Engineer: A tyrosine on one of the target's helices lies beneath the antibody's third heavy-chain loop. What are we starting with?

The target, a DNA-binding domain-containing protein of the excisionase family from Hyphomicrobiales: MQREPETSKAYEIIPFVQRPSCTVREACAATGLSRTTIYEAIAARALVSKTVGRRRLINVPSLLSLVGAK

The starting antibody Fv: VH: QVQLVQSGAEVKKPGSSVKVSCKASGGSSRIQYISWVRQAPGQGLEWMGGILLNLGPGNYAQKFQGRVTITADESTSTAYMELSSLRSEDTAVYYCARTSVSLDEDPDYATYYIEIWGQGTTVTVSS VL: QSALTQPASVSASPGQSITISCTGTSSFELFFGDVSWYQQHPGKAPKLLIFDTSKRHSGVSHRFSGSKSGNTASLTISGLQAEDEADYYCASFDSDDDNVFGTGTKVTVL

Modelled complex:
């Protein structure tokens, strides 16, 4: 069940490491890896993602595992 | 430019295994995604799996799960594909190939394509 | 379950133009994806012609062009020449990022 916060002060920001997914831009920012590296890791299944239309969502646990953040 | 050089042709008996090597030379990038594609006589191209040379382990097409092992040796820039429990229908040319990424202005979109192919390794499975 | 459908063969005379289709199936649709095209002469490895649906790889003749409309990508060869006689494959990646090849098209120059 998903619920949008009504005001910015009333909601909590989910810490990155607890999020189920992120964008490629967020993955690059969080890890320092290049976009090319992220996409190559996805192609080799070292990084788990799913594409819906043209949107790609990266599995955060797999990203953390890739960079050794346990 | 990057070149992919594969090991020589092999003749194998049913039930045995084959291991094909693919050495990447040239190019400036340390990260290379090497994939494996086979082609049976008179048939089309069939993707088998791939590996990042510096970030194992490999990944495999569902059809080949349990029979194929794809490995890499980063120090020699060499990828390996080993196919076990060979059958006559595994007779094919096995290509290694470098998959490249084309980046879009949208950072959340990119495409893949095979830029460079190895020369192919013929594997014949016969009794 | 993931296949791209191509005509089995296409033939034309030198100087004519041909178009090779590459159509997604219900289990693998091309509406939001891009394709690449490969040429393979007998006994040789495939060679990249087109990536990102319409971009020619370095050194590829401008006689080759690619496009996509909806669920169908197309490779057009204008000014057909004898050396264009080869097998042609489209390819893409499915939603699981597995590489998917088309069924292949044999082009014959009459």
């Amino acid at each position: 069940m998903q619920r949008e916060p009504e005001t910015s002060k009333a909601y909590e920001i989910i810490p990155f490491v607890q999020r189920p997914s992120c964008t490629v831009r967020e993955a690059c920012a969080a890890t320092g890896l290049s976009r090319t590296t992220i996409y190559e890791a996805i192609a080799a299944r070292a990084l788990v993602s799913k594409t819906v239309g043209r949107r790609r969502l990266i599995n955060v646990p797999s990203l953390l595992s890739l960079v050794g953040a346990k | 430019q990057v070149q992919l050089v594969q090991s020589g042709a092999e003749v194998k008996k049913p039930g045995s295994s084959v291991k094909v090597s693919c050495k990447a030379s040239g190019g400036s990038s340390r990260i290379q995604y090497i994939s494996w594609v086979r082609q049976a006589p008179g048939q089309g191209l069939e993707w088998m799996g791939g590996i990042l040379l510096n970030l194992g382990p490999g990944n495999y097409a569902q059809k080949f799960q349990g029979r194929v092992t794809i490995t890499a040796d980063e120090s020699t820039s060499t990828a390996y594909m080993e196919l076990s429990s060979l059958r006559s229908e595994d007779t094919a040319v096995y290509y290694c190939a470098r998959t490249s990424v084309s980046l879009d202005e949208d950072p959340d979109y990119a495409t893949y394509y095979i830029e460079i192919w190895g020369q192919g390794t013929t594997v014949t499975v016969s009794s | 379950q993931s296949a791209l459908t191509q005509p089995a063969s296409v033939s034309a005379s030198p100087g004519q133009s041909i178009t090779i289709s590459c159509t997604g199936t219900s289990s693998f649709e091309l509406f939001f994806g891009d394709v690449s095209w490969y040429q393979q002469h007998p006994g040789k490895a495939p060679k990249l012609l087109i990536f990102d649906t319409s971009k020619r790889h370095s050194g590829v003749s401008h006689r080759f062009s690619g496009s996509k409309s909806g669920n169908t990508a197309s490779l057009t060869i204008s000014g057909l020449q004898a050396e264009d006689e080869a097998d042609y494959y489209c390819a893409s990646f499915d939603s699981d990022d597995d590489n998917v090849f088309g069924t292949g098209t044999k082009v014959t120059v009459l």

Analyst: That tyrosine is Y39, with target arginines R25, R35, R45 and R54 to R56 around the site. Binder residues carry HC or LC, for heavy or light chain, and are numbered sequentially along each. Unlabelled residues are the target's. Every structure and outcome here is computed, with no affinity measured.

Engineer: The first round is LC L30→R, in CDR-L1, where the leucine has no steady target contact. Is it predicted to strengthen or weaken binding?

Analyst: Predicted to strengthen it greatly, so it carries forward. The arginine makes no steady contact either, but HC D108 now packs against R55 and R56 and forms a salt bridge with R55. HC L52 loses A44, HC L103 loses Y39, and LC D96 loses its backbone hydrogen bond to R45. The benefit seems indirect, and the contacts don't show how it arises.

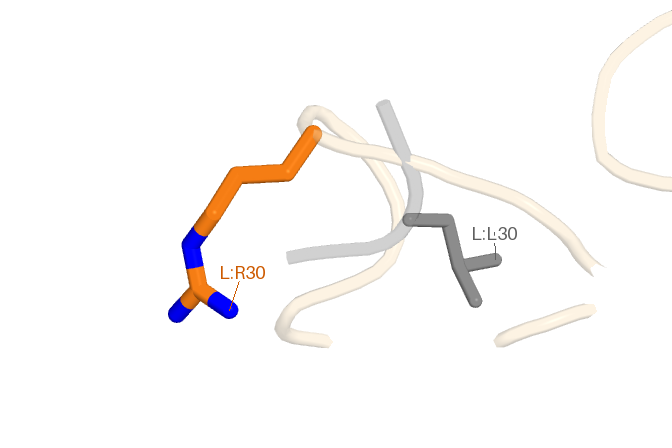
LC L30→R, with the old side chain gray and the new one orange; target residues, blue in these close-ups, are too distant to appear. Only one of the repeated predictions is pictured each time, with dashes for its possible hydrogen bonds; the text follows the consensus of the predictions, so the two can differ.

Engineer: Next come HC L103→N and LC D96→K. The CDR-H3 leucine rests on R35, while the CDR-L3 aspartate hydrogen-bonds to T51 and pairs with R56. Is this a downgrade from the best design so far?

Analyst: Yes, a large predicted downgrade, with no reliable placement on the target. Lysine may be repelled by R56, and asparagine offers R35 less nonpolar surface, but the two effects can't be separated.

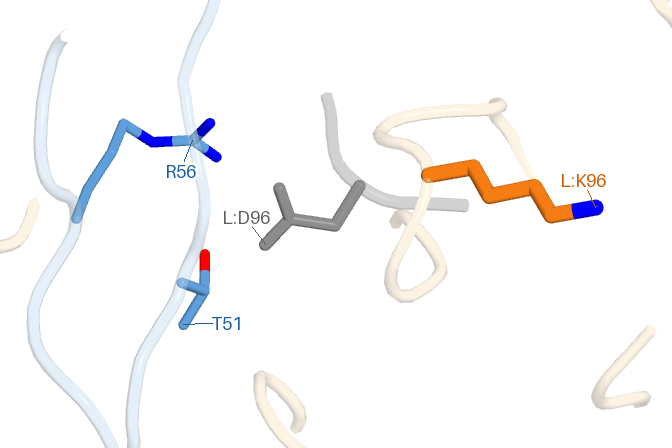
LC D96→K with target T51 and R56.

Engineer: Which direction does binding move with HC L103→V and HC D108→V? The leucine contacts R35. The aspartate bonds to Y39 through its backbone, lies against R55 and R56, and pairs with R55.

Analyst: Sharply downward in the prediction, and the binding arrangement becomes uncertain. Valine cannot form the salt bridge, and its branching may also disturb the loop at either position.

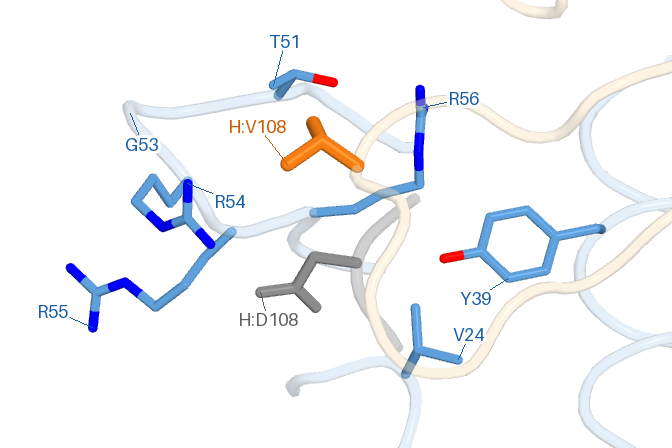
HC D108→V with target residues including Y39, R55 and R56.

Engineer: Should I prioritize HC L52→Y, HC L103→Y, HC D106→E and LC S95→N? In that order, the originals pack on E40 and A41, touch R35, make a backbone hydrogen bond to R35, and hydrogen-bond to R45 and R56.

Analyst: No, deprioritize them; predicted binding falls steeply. No dependable complex emerges. Every replacement is larger, so crowding is plausible, though I can't locate it.

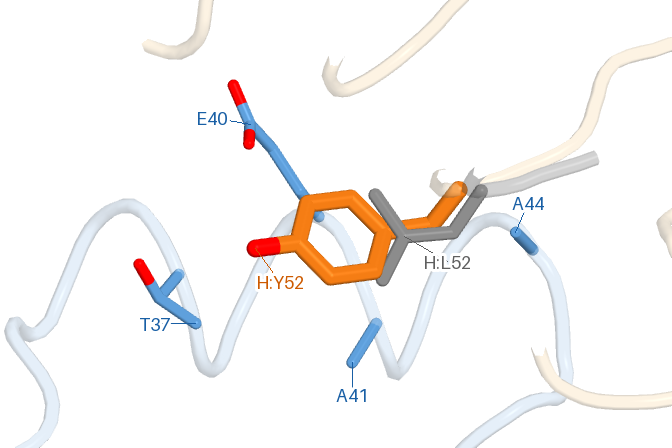
HC L52→Y with target T37, E40, A41 and A44.

Engineer: Take HC L55→F with LC G33→L, LC D96→N and LC D97→E. HC L55, in CDR-H2, touches L66, and LC D96 engages T51 and R56. The other two have no steady contact. Would this bind better or worse than the best design so far?

Analyst: Better, as modelled, and all four are kept. LC E97 packs against I42 and takes over the R56 salt bridge. LC N96 bonds to R45 through its backbone, and LC D98 pairs with R45. HC F55 stays on L66, while LC L33 has no lasting contact. Glutamate's extra reach and phenylalanine's broader nonpolar face may help, but neither is tested alone.

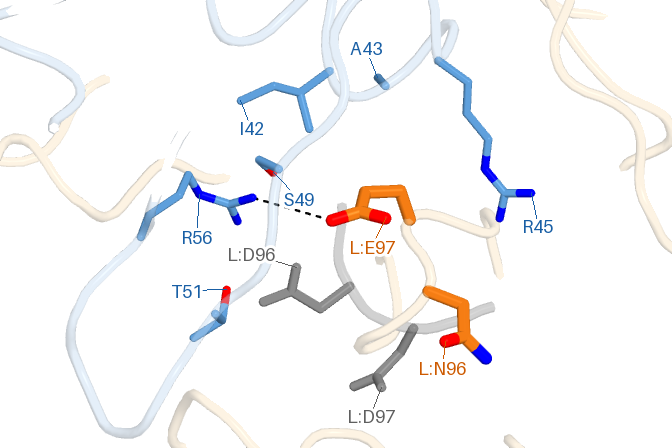
LC D96→N and LC D97→E with target residues including I42, R45 and R56.

Engineer: HC P107 packs against R25 and bonds to Y39 through its backbone, and HC A110 sits on Y39. Do HC P107→R and HC A110→M strengthen or weaken binding?

Analyst: They are predicted to weaken it severely, leaving no trustworthy docking. Arginine brings positive charge near R25 and R35, and methionine may not fit where alanine meets the ring.

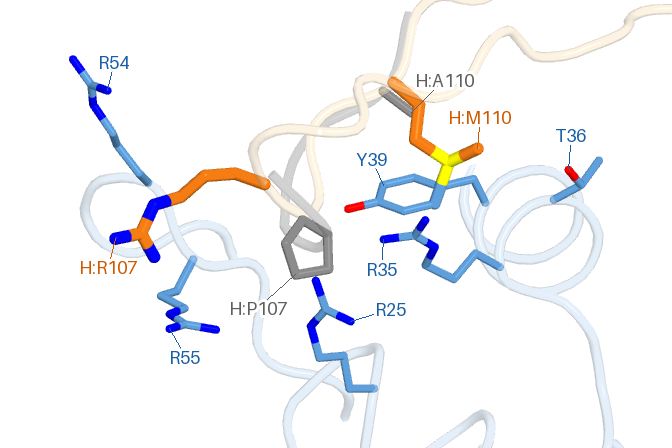
HC P107→R and HC A110→M with target residues including R25, R35 and Y39.

Engineer: Is HC P107→A with LC F93→N a downgrade? The proline holds R25 and Y39, while the CDR-L3 phenylalanine only grazes A43.

Analyst: Yes, the predicted loss is large. HC A107 merely brushes R35, and LC N93 has no steady contact. HC L103 gains Y39, but HC D106 loses its R35 bond and HC D108 stops packing on R55 and R56. Proline's rigidity may organize the loop, although the light-chain replacement could contribute too.

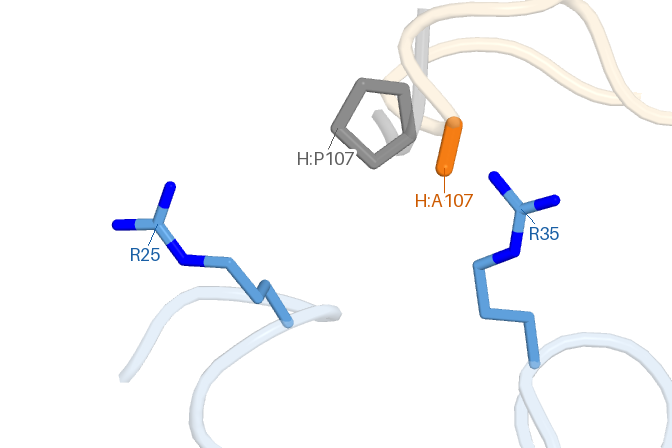
HC P107→A with target R25 and R35.

Engineer: HC D104 makes a backbone hydrogen bond to R35. Which way does binding move with HC D104→G?

Analyst: Nowhere; the prediction stays about flat, and the aspartate is retained. Glycine makes the same bond, which suggests the acidic side chain is dispensable. New packing of HC Y33 on E40, HC L103 on Y39 and LC E97 on A43 brings no clear gain.

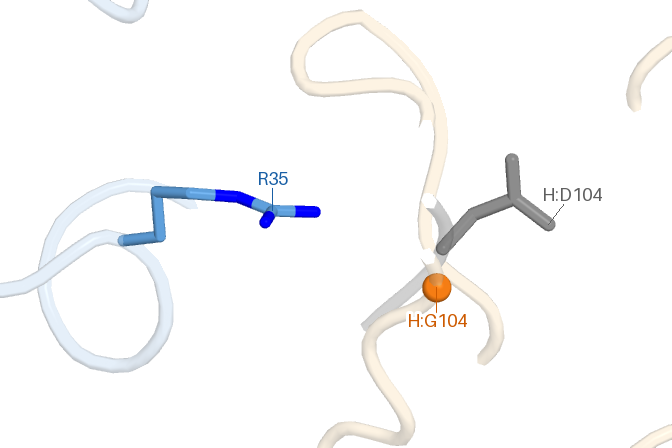
HC D104→G with target R35.

Engineer: Should I prioritize HC F55→Y, HC L103→I, HC D104→L and HC D108→E? HC F55 touches L66, the middle two engage R35, and HC D108 contacts Y39, R55 and R56.

Analyst: No, expected binding drops a long way. HC Y55 keeps L66 and HC I103 touches R35 and Y39, but HC L104 scarcely reaches R35, and HC D106 loses its bond there. HC E108 keeps the Y39 bond yet leaves R55 and R56, packing on T23 and V24 and bonding to the backbone of V24 and R25. Preserving charge may not be enough when length changes, though any of the four could be responsible.

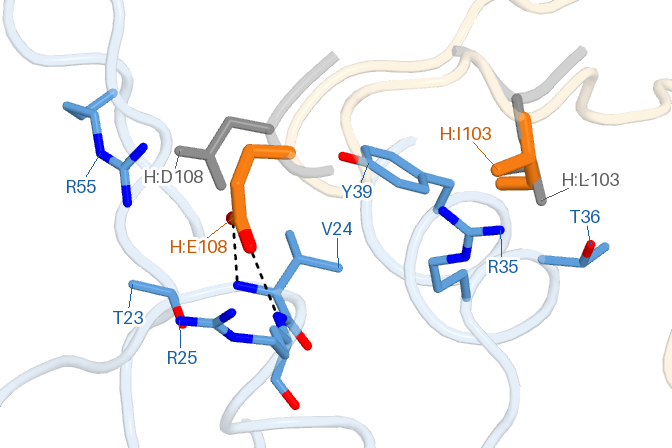
HC D108→E and HC L103→I with target residues including V24, R25, R35 and Y39.

Engineer: Now HC L103→F, HC P107→A, HC Y109→I and HC Y112→H. The leucine touches R35 and the proline R25. The proline and both tyrosines hydrogen-bond with Y39, and HC Y112 also packs on Y39 and A43. Better or worse?

Analyst: Far worse in the prediction, with no credible binding geometry. Much of the loop around Y39 changes at once, which probably disrupts its fit.

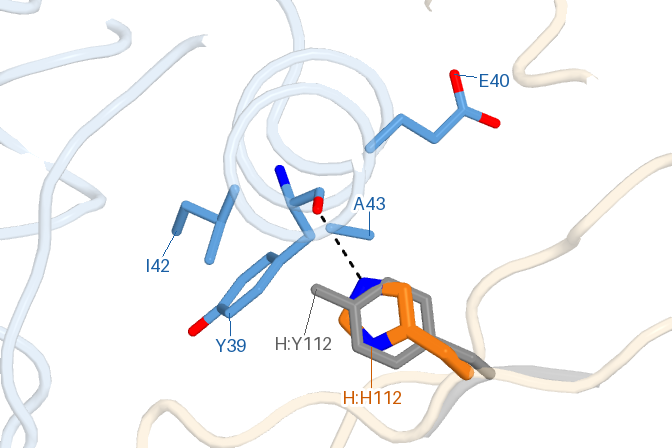
HC Y112→H with target Y39, E40, I42 and A43.

Engineer: What about HC D106→E, HC D108→W, HC A110→W and LC N96→E? The originals contact, respectively, R35; Y39, R55 and R56; Y39; and R45. Stronger or weaker?

Analyst: Predicted to be much weaker, and the binder can't be placed with confidence. Two tryptophans may overfill the space beside Y39, and one displaces an acid next to the arginines.

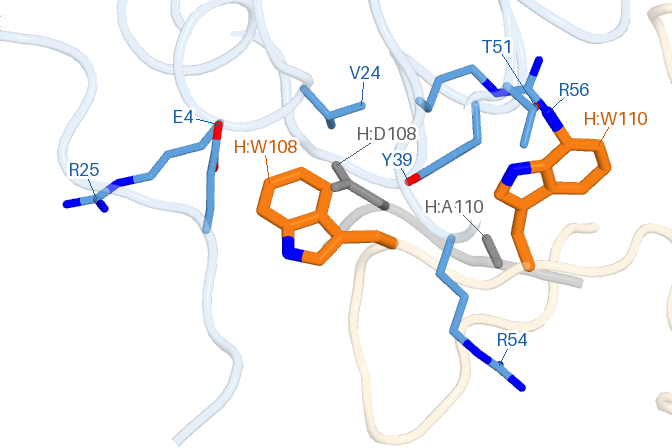
HC D108→W and HC A110→W with target residues including Y39, R54 and R56.

Engineer: HC I31, in CDR-H1, lightly touches T37 and E40, and HC T99, at the base of CDR-H3, grazes E40. Are HC I31→S and HC T99→L a downgrade?

Analyst: No, a predicted upgrade, and both carry forward. HC S31 only brushes E40, HC L99 skims E40 and A43, and LC F31 now packs on R54. Serine may suit the polar edge, or leucine may support the loop, but such faint contacts don't settle it.

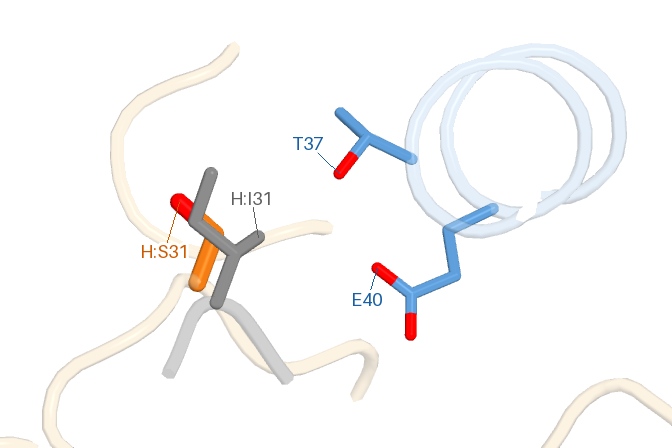
HC I31→S with target T37 and E40.

Engineer: Which direction with HC L52→I and LC N96→R? The leucine packs on E40 and A41, and the asparagine's backbone bonds to R45.

Analyst: Downward, by the prediction. HC I52 adds A44, but LC R96 loses the R45 bond and hardly touches T51. Packing also disappears between HC P107 and R25, LC F31 and R54, and LC E97 and I42. Positive charge may be unwelcome here, as with the earlier lysine, though neither comes alone.

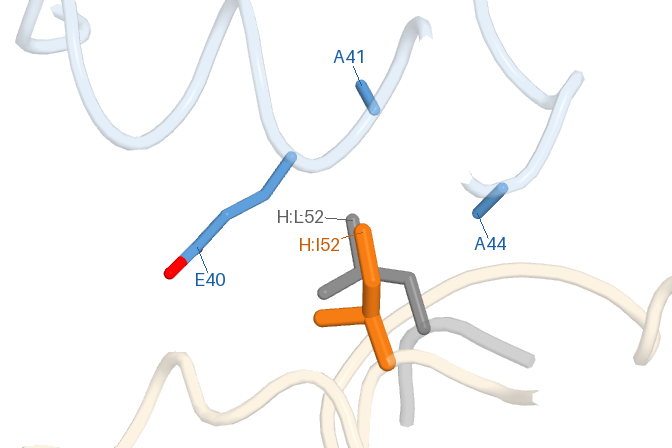
HC L52→I with target E40, A41 and A44.

Engineer: HC P57, in CDR-H2, just skims A44. Should I prioritize HC P57→A?

Analyst: No particular reason; predicted binding is essentially unchanged, so proline stays. Alanine packs on A46, while HC N59 loses its hydrogen bond to the A43 backbone. The two may offset each other.

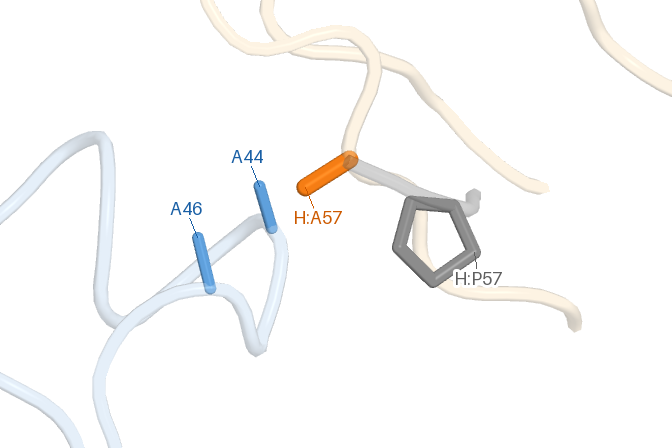
HC P57→A with target A44 and A46.

Engineer: HC Y112 packs on Y39 and A43 and hydrogen-bonds to the Y39 backbone. Would HC Y112→L bind better or worse than the best design so far?

Analyst: Worse, as computed. Leucine makes only glancing contact with both residues. HC P107 gains R35, and LC F31 loses R54. This single replacement suggests that nonpolar bulk cannot substitute for tyrosine's ring and hydroxyl.

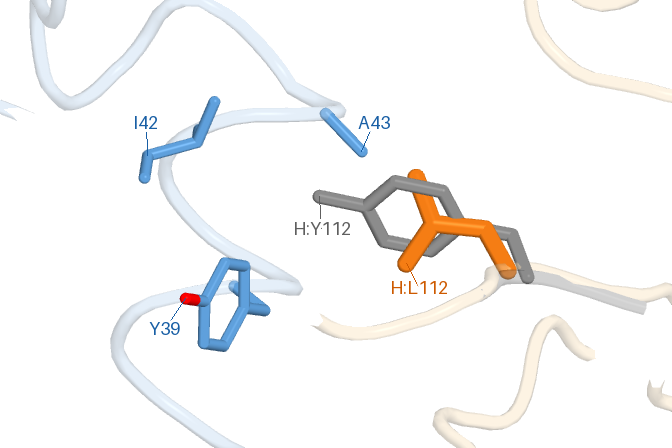
HC Y112→L with target Y39, I42 and A43.

Engineer: Does HC Y112→P, replacing that same tyrosine on Y39 and A43, strengthen or weaken binding?

Analyst: It is predicted to weaken it greatly. Proline has no steady contact. HC P107 again gains R35, but HC Y33 and HC N59 lose their hold on A43, and LC F31 leaves R54. Besides lacking tyrosine's reach, proline may distort the backbone.

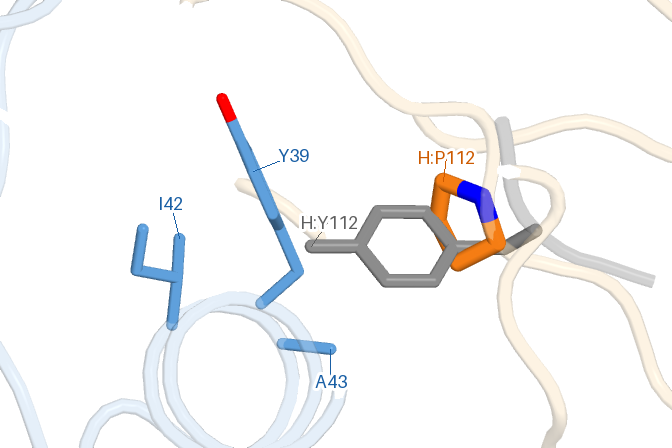
HC Y112→P with target Y39, I42 and A43.

Engineer: Consider HC S31→I, HC P107→D, HC Y112→M and LC R30→V. The serine grazes E40, the proline contacts R25 and Y39, the tyrosine holds Y39 and A43, and the arginine has no steady partner. A downgrade?

Analyst: Yes, a large predicted one, with no convincing pose. Losing the tyrosine, the proline or the previously helpful arginine could each contribute.

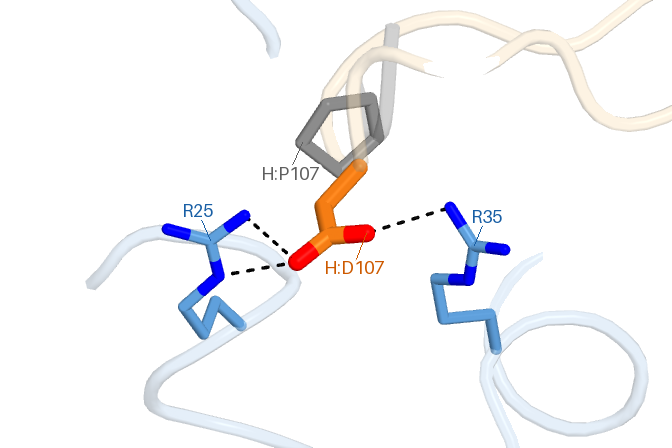
HC P107→D with target R25 and R35.

Engineer: Which design is best overall?

Analyst: The one combining HC I31→S, HC L55→F, HC T99→L, LC L30→R, LC G33→L, LC D96→N and LC D97→E. Its predicted binding is far better than the start's, with moderate confidence in the interface.

Its sequence: VH: QVQLVQSGAEVKKPGSSVKVSCKASGGSSRSQYISWVRQAPGQGLEWMGGILLNFGPGNYAQKFQGRVTITADESTSTAYMELSSLRSEDTAVYYCARLSVSLDEDPDYATYYIEIWGQGTTVTVSS VL: QSALTQPASVSASPGQSITISCTGTSSFERFFLDVSWYQQHPGKAPKLLIFDTSKRHSGVSHRFSGSKSGNTASLTISGLQAEDEADYYCASFDSNEDNVFGTGTKVTVL

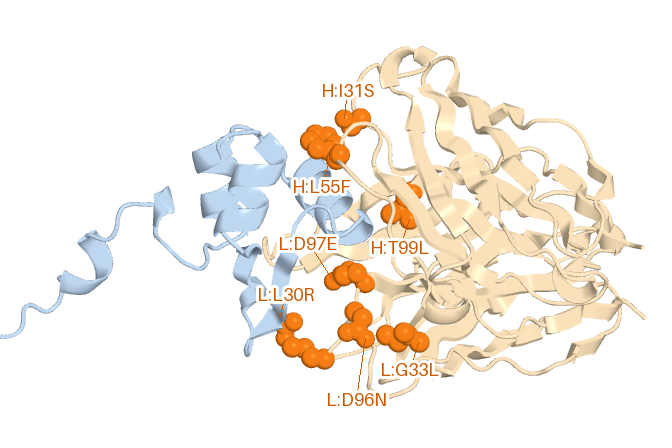
The whole final complex, with the target pale blue, the binder pale orange and side chains that differ from the start as orange spheres.

Engineer: So what does this target want from a binder?

Analyst: The predictions favor a CDR-H3 fitted closely around Y39. Tyrosine at HC 112 has the clearest support, from single replacements. They also favor keeping leucine at HC 103, rigid proline at HC 107, short acidic aspartate at HC 108 and small alanine at HC 110, although those only change in combinations. R35 takes backbone bonds from HC 104 and HC 106, and glycine suffices at the former.

Around that core, the favored design sets acids against arginines: HC D108 with R55, LC E97 with R56 and LC D98 with R45. HC R30 pairs with E40, while HC Y33, HC L52 and HC F55 supply nonpolar packing on the helical alanines and L66. Arginine at LC 30 helps without steady target contact. The predictions argue against replacing HC Y112 and, more tentatively, against bulk at HC 108 or HC 110 and positive charge at HC 107 or LC 96.